# An antibody Fv against the RNA-binding protein KhpA

The binder covered a surface of KhpA, from Verrucomicrobiota, made up of two helical stretches, the loop between them and a neighbouring strand that ran toward the C-terminus. Hydrophobic side chains lay there alongside both acidic and basic ones.

Target sequence: MQEFLEHVLPLLIDYPEDMVLTKQTSGKRTTFHLKVRQTDVGKVIGKHGQTIVAIRNLLSASAARHGEKAQLEIVE

Starting Fv: VH: QVQLVQSGAEVKKPGSSVKVSCKASGYTSKLAIISWVRQAPGQGLEWIGGILLIIGEANYNAKFQGRVTITVDKSTTTAYMELSSLRSEDTAVYFCARTDHSKGYDSMDVWGQGTTVTVSS VL: DIQMTQSPSSLSASVGDRVTITCKASQSILANLAWYQQKPGKAPKFLIYAGSSLYSGVPDRFSGSGSGTDFTLTISSLQPEDFATYFCQQNLQVPDTFGQGTKLEIK

Computed backbone of the complex, before any changes:
């Protein structure tokens, strides 16, 4: 899960060096917190949220293969 | 708590335009999309378009492309929807709604009270 | 566009009944489905996201299930405040599209 995000998210943004990805795990649920430069946030979300929805769909599918749940939140 | 407060009811003639406002009171993430959804009398819900607040770029349902303009004033956190060339079938309640993509909901979790637009001769 | 079809279009039920409302997408939307409740003269109220996740503050008598094309909203024990119209909505593809609604009436 974390490896997926660490490979994909930098490819979407102009300033990957500013990216911070942290996680909190409680039981079978993991919440990832993403911080990127403000000018890159729109690139992660996409025009009508389609990009972040796609990322979340893939993250959820990956987690489900291991009987887990995962969430991605963007920190402002 | 976030509240979306819309402008008041409008009565318009065919061929004119209407501009509805939607002001966010309280904290609204810049990562939110403000969408516009209408509901004709006794009918279902129809998505018109939305605007991503951090970019200010709108996306539209192709059905309304060319007749609708969605904008935002970031300083007041107010979105606007302007619908031109009004016809009687545009008579509806127009809602604004927030989708906050910072969280995992990706759904319209806060709705304005609605603005009734009546188009009549 | 992805079409969302709800059934039934209306139903009558009594307080305490268990009710089930279905929503079918014209193509797979994975789990990208929300449910809303709307009372006459009011804006829709958000209930469920991602097919089955309950929004904060929504009573746990509401539940959602399904993925792909077939989705279900269940109310396990109807309360007087639950008589309303219910809409599903897909959020996978632009344009966002809604089901036609299911009106839940008191018997």
């Amino acid at each position: 899960m974390q490896e997926f995000l660490e490979h994909v998210l930098p490819l979407l943004i102009d300033y990957p060096e500013d990216m911070v990805l942290t996680k909190q795990t409680s039981g079978k649920r993991t919440t990832f917190h993403l911080k990127v430069r403000q000018t890159d946030v729109g690139k992660v979300i996409g025009k009508h949220g389609q990009t972040i929805v796609a990322i979340r769909n893939l993250l959820s599918a990956s987690a489900a293969r291991h009987g887990e749940k995962a969430q991605l939140e963007i920190v402002e | 708590q976030v509240q979306l407060v819309q402008s008041g009811a409008e009565v318009k003639k065919p061929g004119s335009s209407v501009k509805v406002s939607c002001k966010a009171s309280g904290y609204t993430s810049k990562l939110a999309i403000i969408s516009w959804v209408r509901q004709a009398p006794g009918q279902g819900l129809e998505w018109i378009g939305g605007i991503l607040l951090i970019i200010g770029e709108a996306n539209y349902n192709a059905k309304f492309q060319g007749r609708v303009t969605i904008t935002v004033d970031k300083s007041t956190t107010t979105a606007y929807m302007e619908l031109s060339s009004l016809r009687s079938e545009d008579t509806a309640v127009y809602f604004c709604a927030r989708t906050d993509h910072s969280k995992g909901y990706d759904s319209m979790d806060v709705w304005g009270q609605g603005t009734t637009v009546t188009v009549s001769s | 566009d992805i079409q969302m079809t709800q059934s039934p279009s209306s139903l009558s039920a009594s307080v305490g009944d268990r009710v089930t409302i279905t929503c079918k997408a014209s193509q797979s939307i994975l789990a990208n489905l929300a449910w809303y409740q709307q009372k006459p003269g009011k804006a829709p109220k958000f209930l469920i996201y991602a097919g089955s996740s309950l929004y904060s503050g929504v009573p746990d008598r509401f539940s959602g299930s399904g993925s792909g094309t077939d989705f279900t909203l269940t109310i396990s024990s109807l309360q007087p405040e639950d008589f309303a119209t219910y809409f599903c909505q897909q959020n996978l593809q632009v344009p966002d599209t809604f089901g036609q609604g299911t009106k839940l009436e008191i018997k």

All structures were computed, and the effect of each substitution was inferred from those predictions rather than measured. HC and LC mark the binder's heavy and light chains, each numbered sequentially rather than by an antibody scheme. Every variant was made from, and compared with, the best design so far, called the incumbent.

## CDR-H3 across the helices and strand

Upon HC H101Y, the complex was predicted to form about as readily as with the starting design. Like histidine, tyrosine lay against target I45, G49 and I52, and its backbone hydrogen-bonded to target R56. Either ring appeared to suit this largely nonpolar patch, and the starting design remained the incumbent.

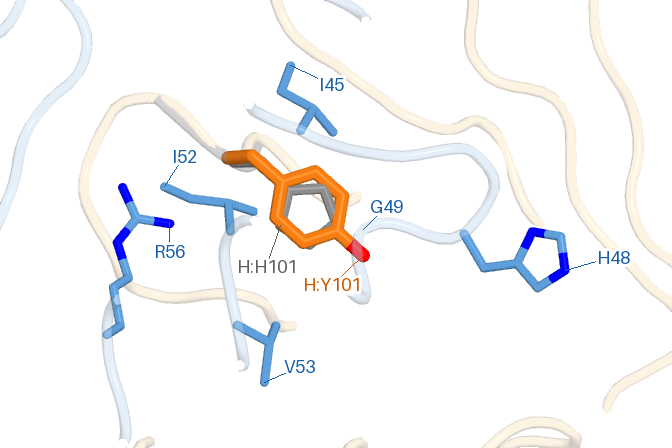
HC H101Y near target I45, G49, I52 and R56, with the old side chain in gray, the new one in orange and target residues in blue. The close-ups each come from a single predicted structure, whose polar contacts are dashed; only those that persist from model to model count as bonds in the text.

With HC I33T/H101F and LC L92I, predicted binding came out about equal to the incumbent's, and none was kept. Phenylalanine preserved the contacts of HC H101 and also reached target H48, while HC T33 only grazed that histidine and HC N59 stopped resting against it. In CDR-L3, LC I92 stayed marginally in touch with target N57 but no longer with Q50.

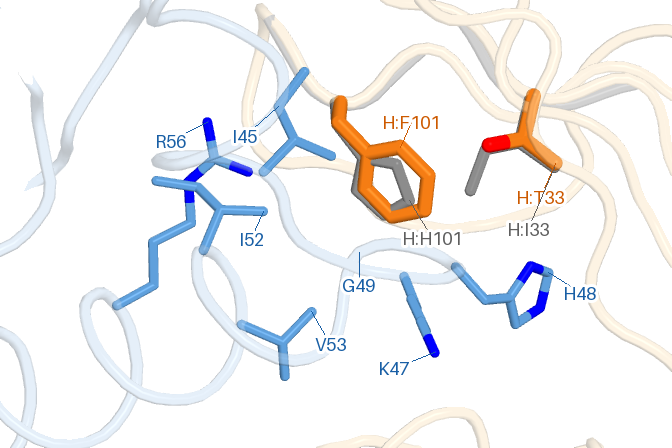
HC H101F and I33T beside target I45, H48, G49 and I52.

According to the prediction, the HC I54T/S102Y/D106E variant bound far worse than the incumbent. Before the change, HC I54 in CDR-H2 had leaned on target V41, HC S102 had paired its backbone with that of target I74, and HC D106 had formed a salt bridge with target R56. The variant could not be placed reliably on the target, so its contacts were unknown and no single substitution could be blamed.

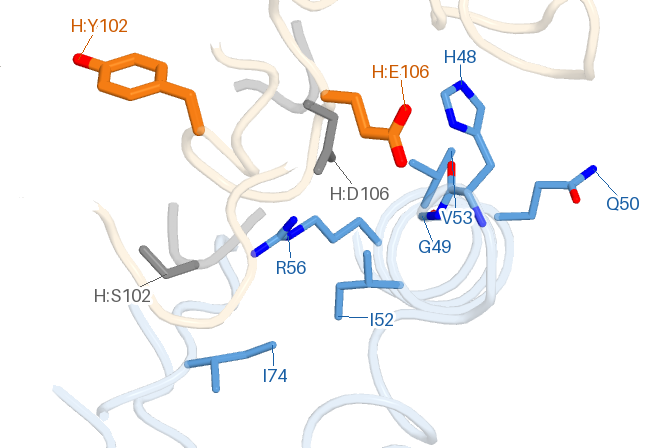
HC S102Y and D106E laid onto the incumbent's pose, near target V53, R56 and I74.

Upon HC H101V/S102V/K103E, the complex was expected to form far less readily, and again no dependable binding geometry emerged. The substitutions removed the ring at HC 101 and reversed the charge of HC K103, which had made a salt bridge with target E73. Lost packing and charge repulsion were both plausible causes, but the variant did not separate them.

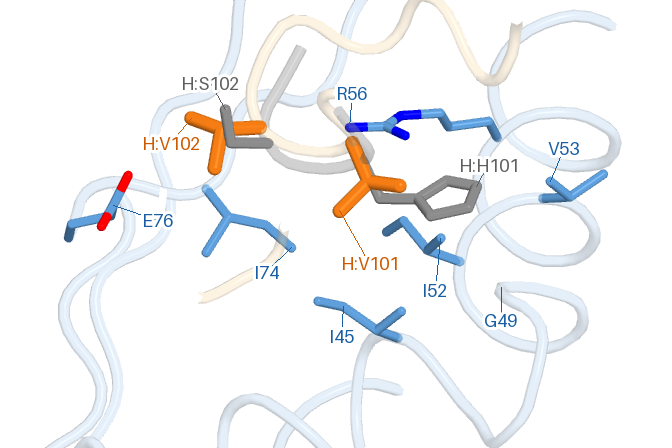
HC H101V and S102V laid onto the incumbent's pose, near target I45, I52, R56 and I74.

## CDR-H1 and its CDR-H3 neighbours

With HC L31A, predicted binding came out stronger, and this variant became the incumbent. Leucine had touched target V41, I45, I74 and E76, whereas alanine reached only I45. New hydrogen bonds joined the HC K30 backbone to target E76 and HC N59 to target H48. Meanwhile, HC W47 and I55 lost their packing against target H48 and G42, respectively, and the HC S102 backbone released target R56. The smaller side chain may have let CDR-H1 settle more favourably against the target's C-terminus.

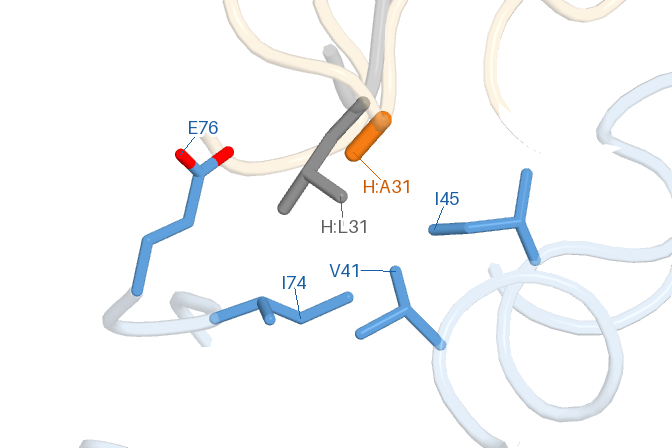
HC L31A among target V41, I45, I74 and E76.

The HC I33V/H101Y/D106I variant was predicted to bind far worse than the new incumbent. HC V33 made only glancing contact with target H48, while HC Y101 gained packing against that residue and a hydrogen bond to its backbone. HC I106 still lay against target V53 and R56 but could not form the salt bridge. Leaving the arginine without its countercharge was a likely cost, though not one isolated here.

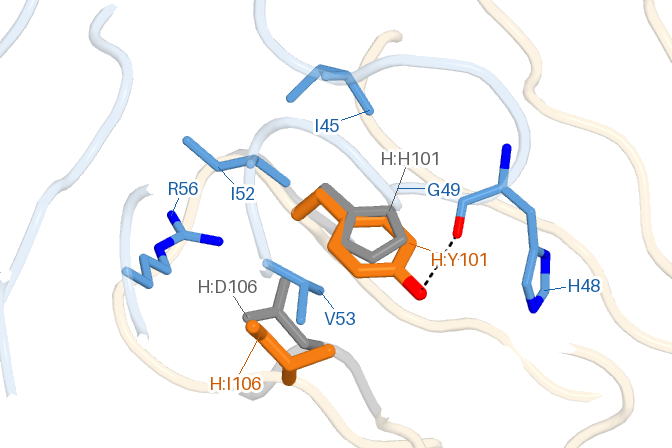
HC H101Y and D106I with target H48, I52, V53 and R56.

Upon HC K30S/I33V/H101Y, the modelled complex formed more readily, and all three substitutions were carried forward. HC S30 kept the backbone hydrogen bond to target E76 and added another through its hydroxyl, a good partner for a carboxylate. HC V33 had no stable contact with the target, HC Y101 extended its packing to target V53, and the HC K103 backbone lost its bond to target R56. No substitution could take sole credit. However, I33V/H101Y had also been in the preceding variant, which pointed to D106I as the liability there.

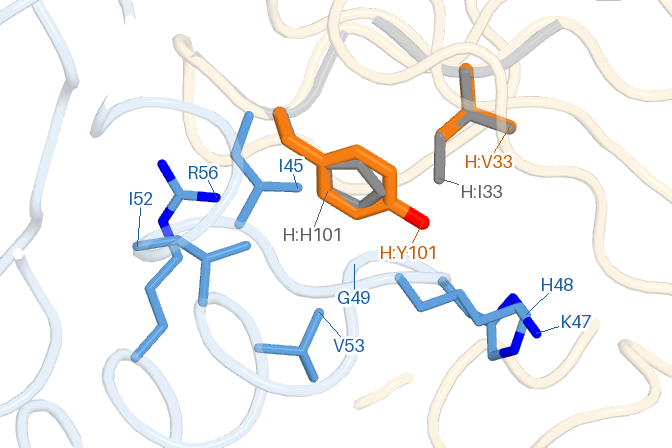
HC H101Y and I33V near target I45, H48, I52 and V53.

## CDR-H3 around target R56 and E73

With HC D106L, predicted binding came out far weaker than for the incumbent. Leucine retained the packing against target V53 and R56 but gave up the salt bridge. Elsewhere, HC Y101 slipped off target V53 and LC V94 off target H48. This single substitution suggested that a hydrophobic group of similar size could not replace the aspartate's charge.

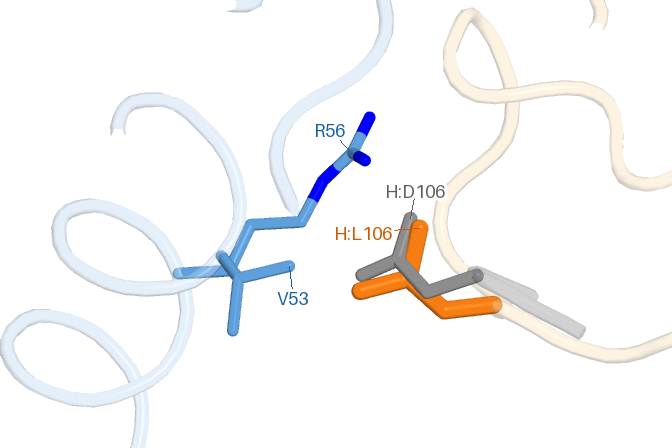
HC D106L beside target V53 and R56.

According to the prediction, the HC K103T variant bound much like the incumbent, so lysine stayed. By this stage the lysine no longer held its original salt bridge and merely brushed target R56, Q71 and E73, as did threonine. A positive charge therefore seemed dispensable here.

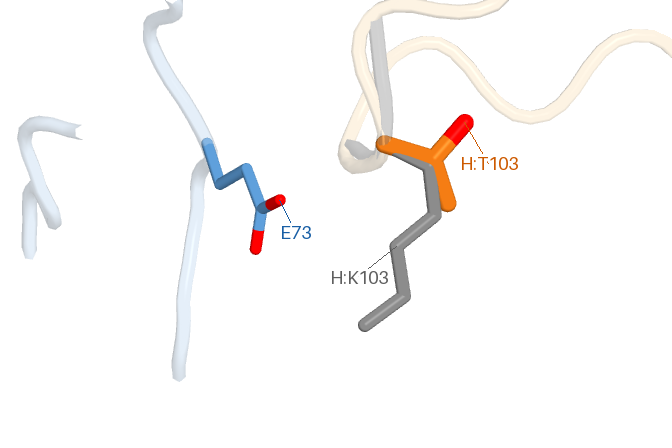
HC K103T next to target E73.

Upon HC S102Y, the complex was predicted to form less readily. Both serine and tyrosine rested against target I74 and made the same backbone-to-backbone hydrogen bond with it, so the contacts did not explain the loss. A bulky ring may have been harder to accommodate where the loop met the strand.

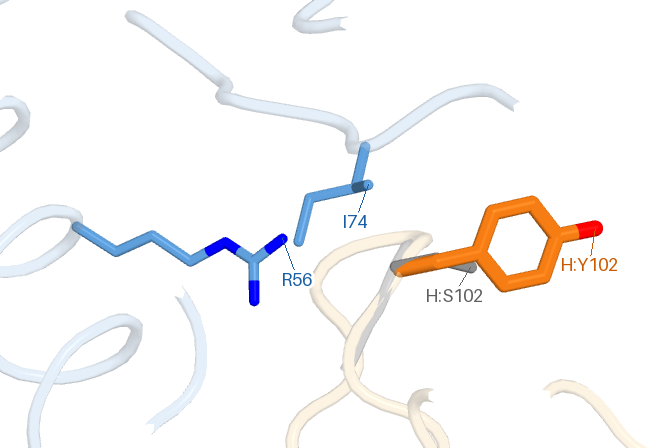
HC S102Y with target R56 and I74.

With HC G104D, computed binding came out about equal to the incumbent's, and glycine was retained. Where glycine had only skimmed the surface, aspartate pressed against target R56 and Q71, formed a salt bridge with R56 and hydrogen-bonded to the target L72 backbone. HC K103 regained its backbone bond to target R56, while HC Y101 lost target V53. The cost of stripping water from a carboxylate may have offset the added contacts.

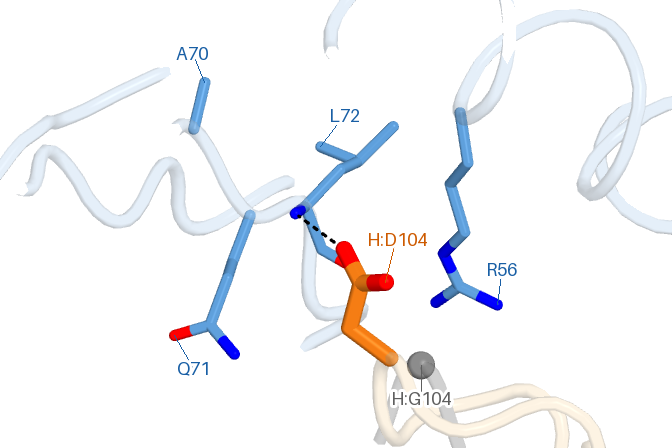
HC G104D facing target R56, Q71 and L72.

## CDR-L3 and the heavy-chain loops

The LC V94L variant was predicted to bind about as well as the incumbent and was not adopted. Valine had contacted target H48 and Q50, while leucine contacted only H48. The longer side chain apparently found nothing more to grip.

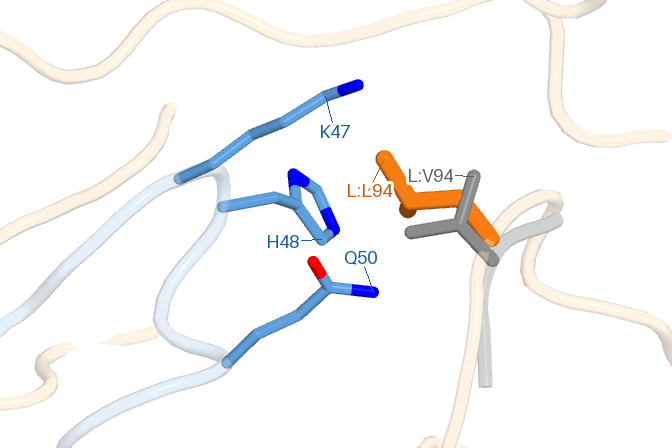
LC V94L near target K47, H48 and Q50.

Upon HC S30K/A31I/D106Y, the modelled complex formed far less readily. HC K30 lost the serine's hydrogen bonds to target E76, and HC I31 restored the broad contacts of the original leucine. HC Y106 lay against target I52, V53 and R56 and bonded to the target L72 backbone, but made no salt bridge. CDR-H3 also shifted, with HC Y101 replacing S102 as the backbone partner of target I74. The result fitted the other replacements of HC D106, although the CDR-H1 changes could have contributed.

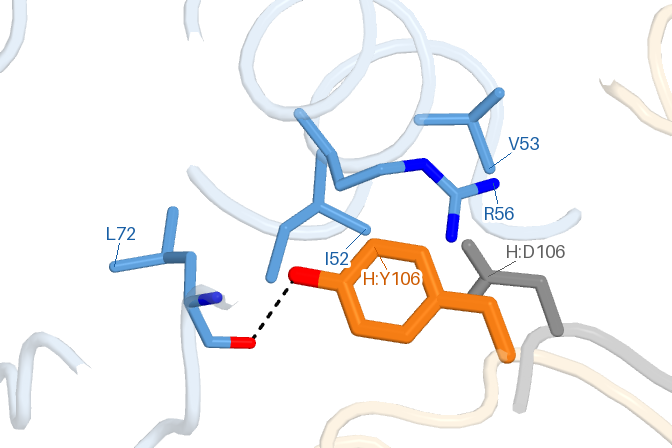
HC D106Y among target I52, V53, R56 and L72.

With HC K103E, predicted binding came out far weaker than for the incumbent. The contacts changed little: lysine had been at the fringe of target R56, Q71 and E73, and glutamate remained at the fringe of E73. Since neutral threonine had been tolerated, repulsion from target E73 was the likelier cause, as like charges need not touch to repel.

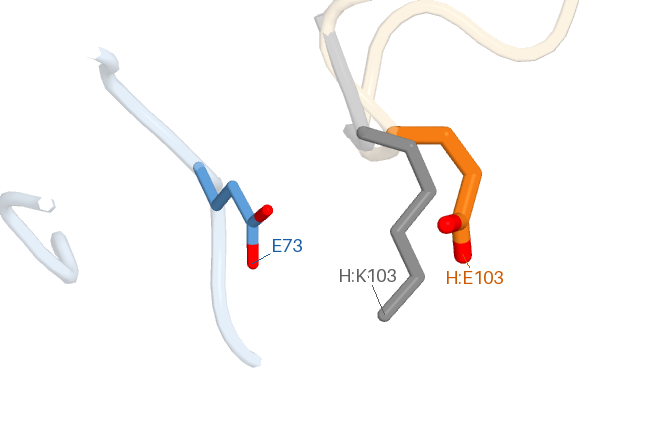
HC K103E next to target E73.

According to the prediction, the HC A31M/L52S/G104N variant bound about as well as the incumbent, which stayed in place. HC M31 spread across target V41, I45, I74 and E76, while HC S52 in CDR-H2 gave up the leucine's contact with target I45. HC N104 touched target Q71 and hydrogen-bonded to target R56 and the L72 backbone. Gains and losses may have cancelled, but a large residue at HC 31 was at least tolerated in this company.

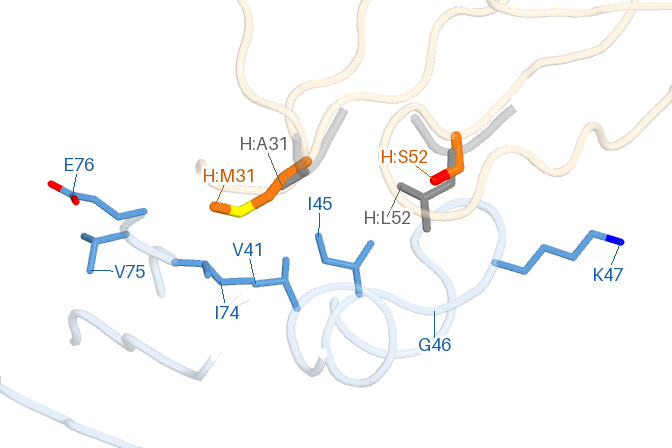
HC A31M and L52S near target V41, I45, I74 and E76.

Upon LC Q93G, the complex was expected to form about as readily, and the substitution was not kept. Neither residue engaged the target consistently, which probably explained the indifference. HC Y101 again lost its contact with target V53, at no evident cost.

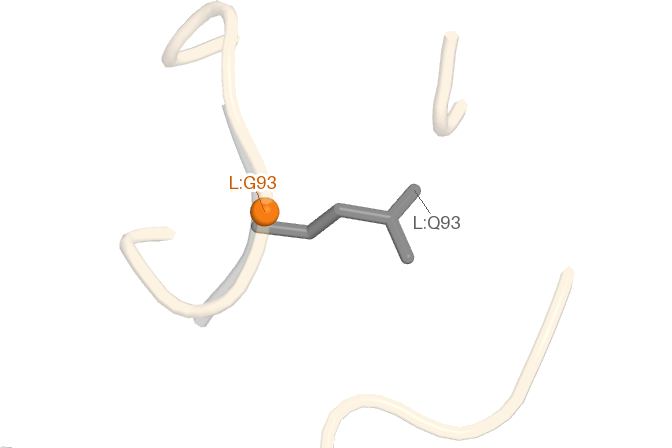
LC Q93G, with no target residue close enough to be drawn.

## The whole interface

The best design overall carried HC K30S/L31A/I33V/H101Y and an unchanged light chain. It was predicted to bind far better than the starting Fv, and its interface was modelled with confidence.

Final Fv: VH: QVQLVQSGAEVKKPGSSVKVSCKASGYTSSAAVISWVRQAPGQGLEWIGGILLIIGEANYNAKFQGRVTITVDKSTTTAYMELSSLRSEDTAVYFCARTDYSKGYDSMDVWGQGTTVTVSS VL: DIQMTQSPSSLSASVGDRVTITCKASQSILANLAWYQQKPGKAPKFLIYAGSSLYSGVPDRFSGSGSGTDFTLTISSLQPEDFATYFCQQNLQVPDTFGQGTKLEIK

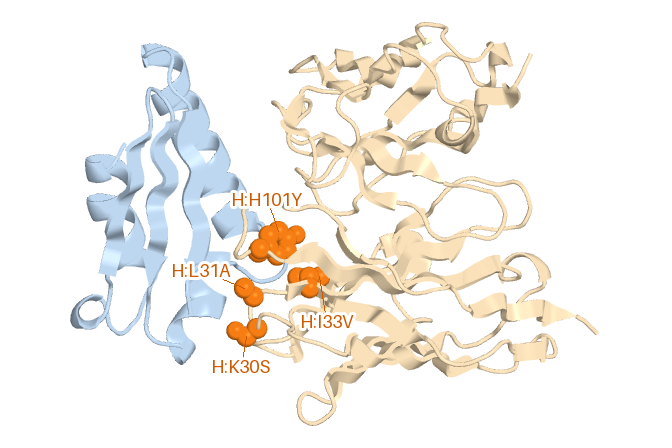
The whole final complex, with the target in pale blue, the binder in pale orange and the side chains of HC K30S/L31A/I33V/H101Y as orange spheres.

The predictions favoured a CDR-H3 with aspartate at HC 106 to pair with target R56, an aromatic ring at HC 101 over target I45, G49 and I52, and a small serine at HC 102 alongside target I74. In CDR-H1 they preferred alanine to leucine at HC 31, and the best design offered target E76 hydrogen bonds from HC Y27, S29 and S30. Around this core, hydrophobic HC L52, I54 and I55 covered target I45, V41 and G42, LC L30 and N32 met target N57, and HC N59 and LC V94 met target H48.

Extra polar contacts from HC 104 and the changes tried in CDR-L3 brought no predicted gain. The substitutions to avoid, by these predictions, were a hydrophobic residue at HC 106, an acid at HC 103 near target E73, and a bulky ring at HC 102.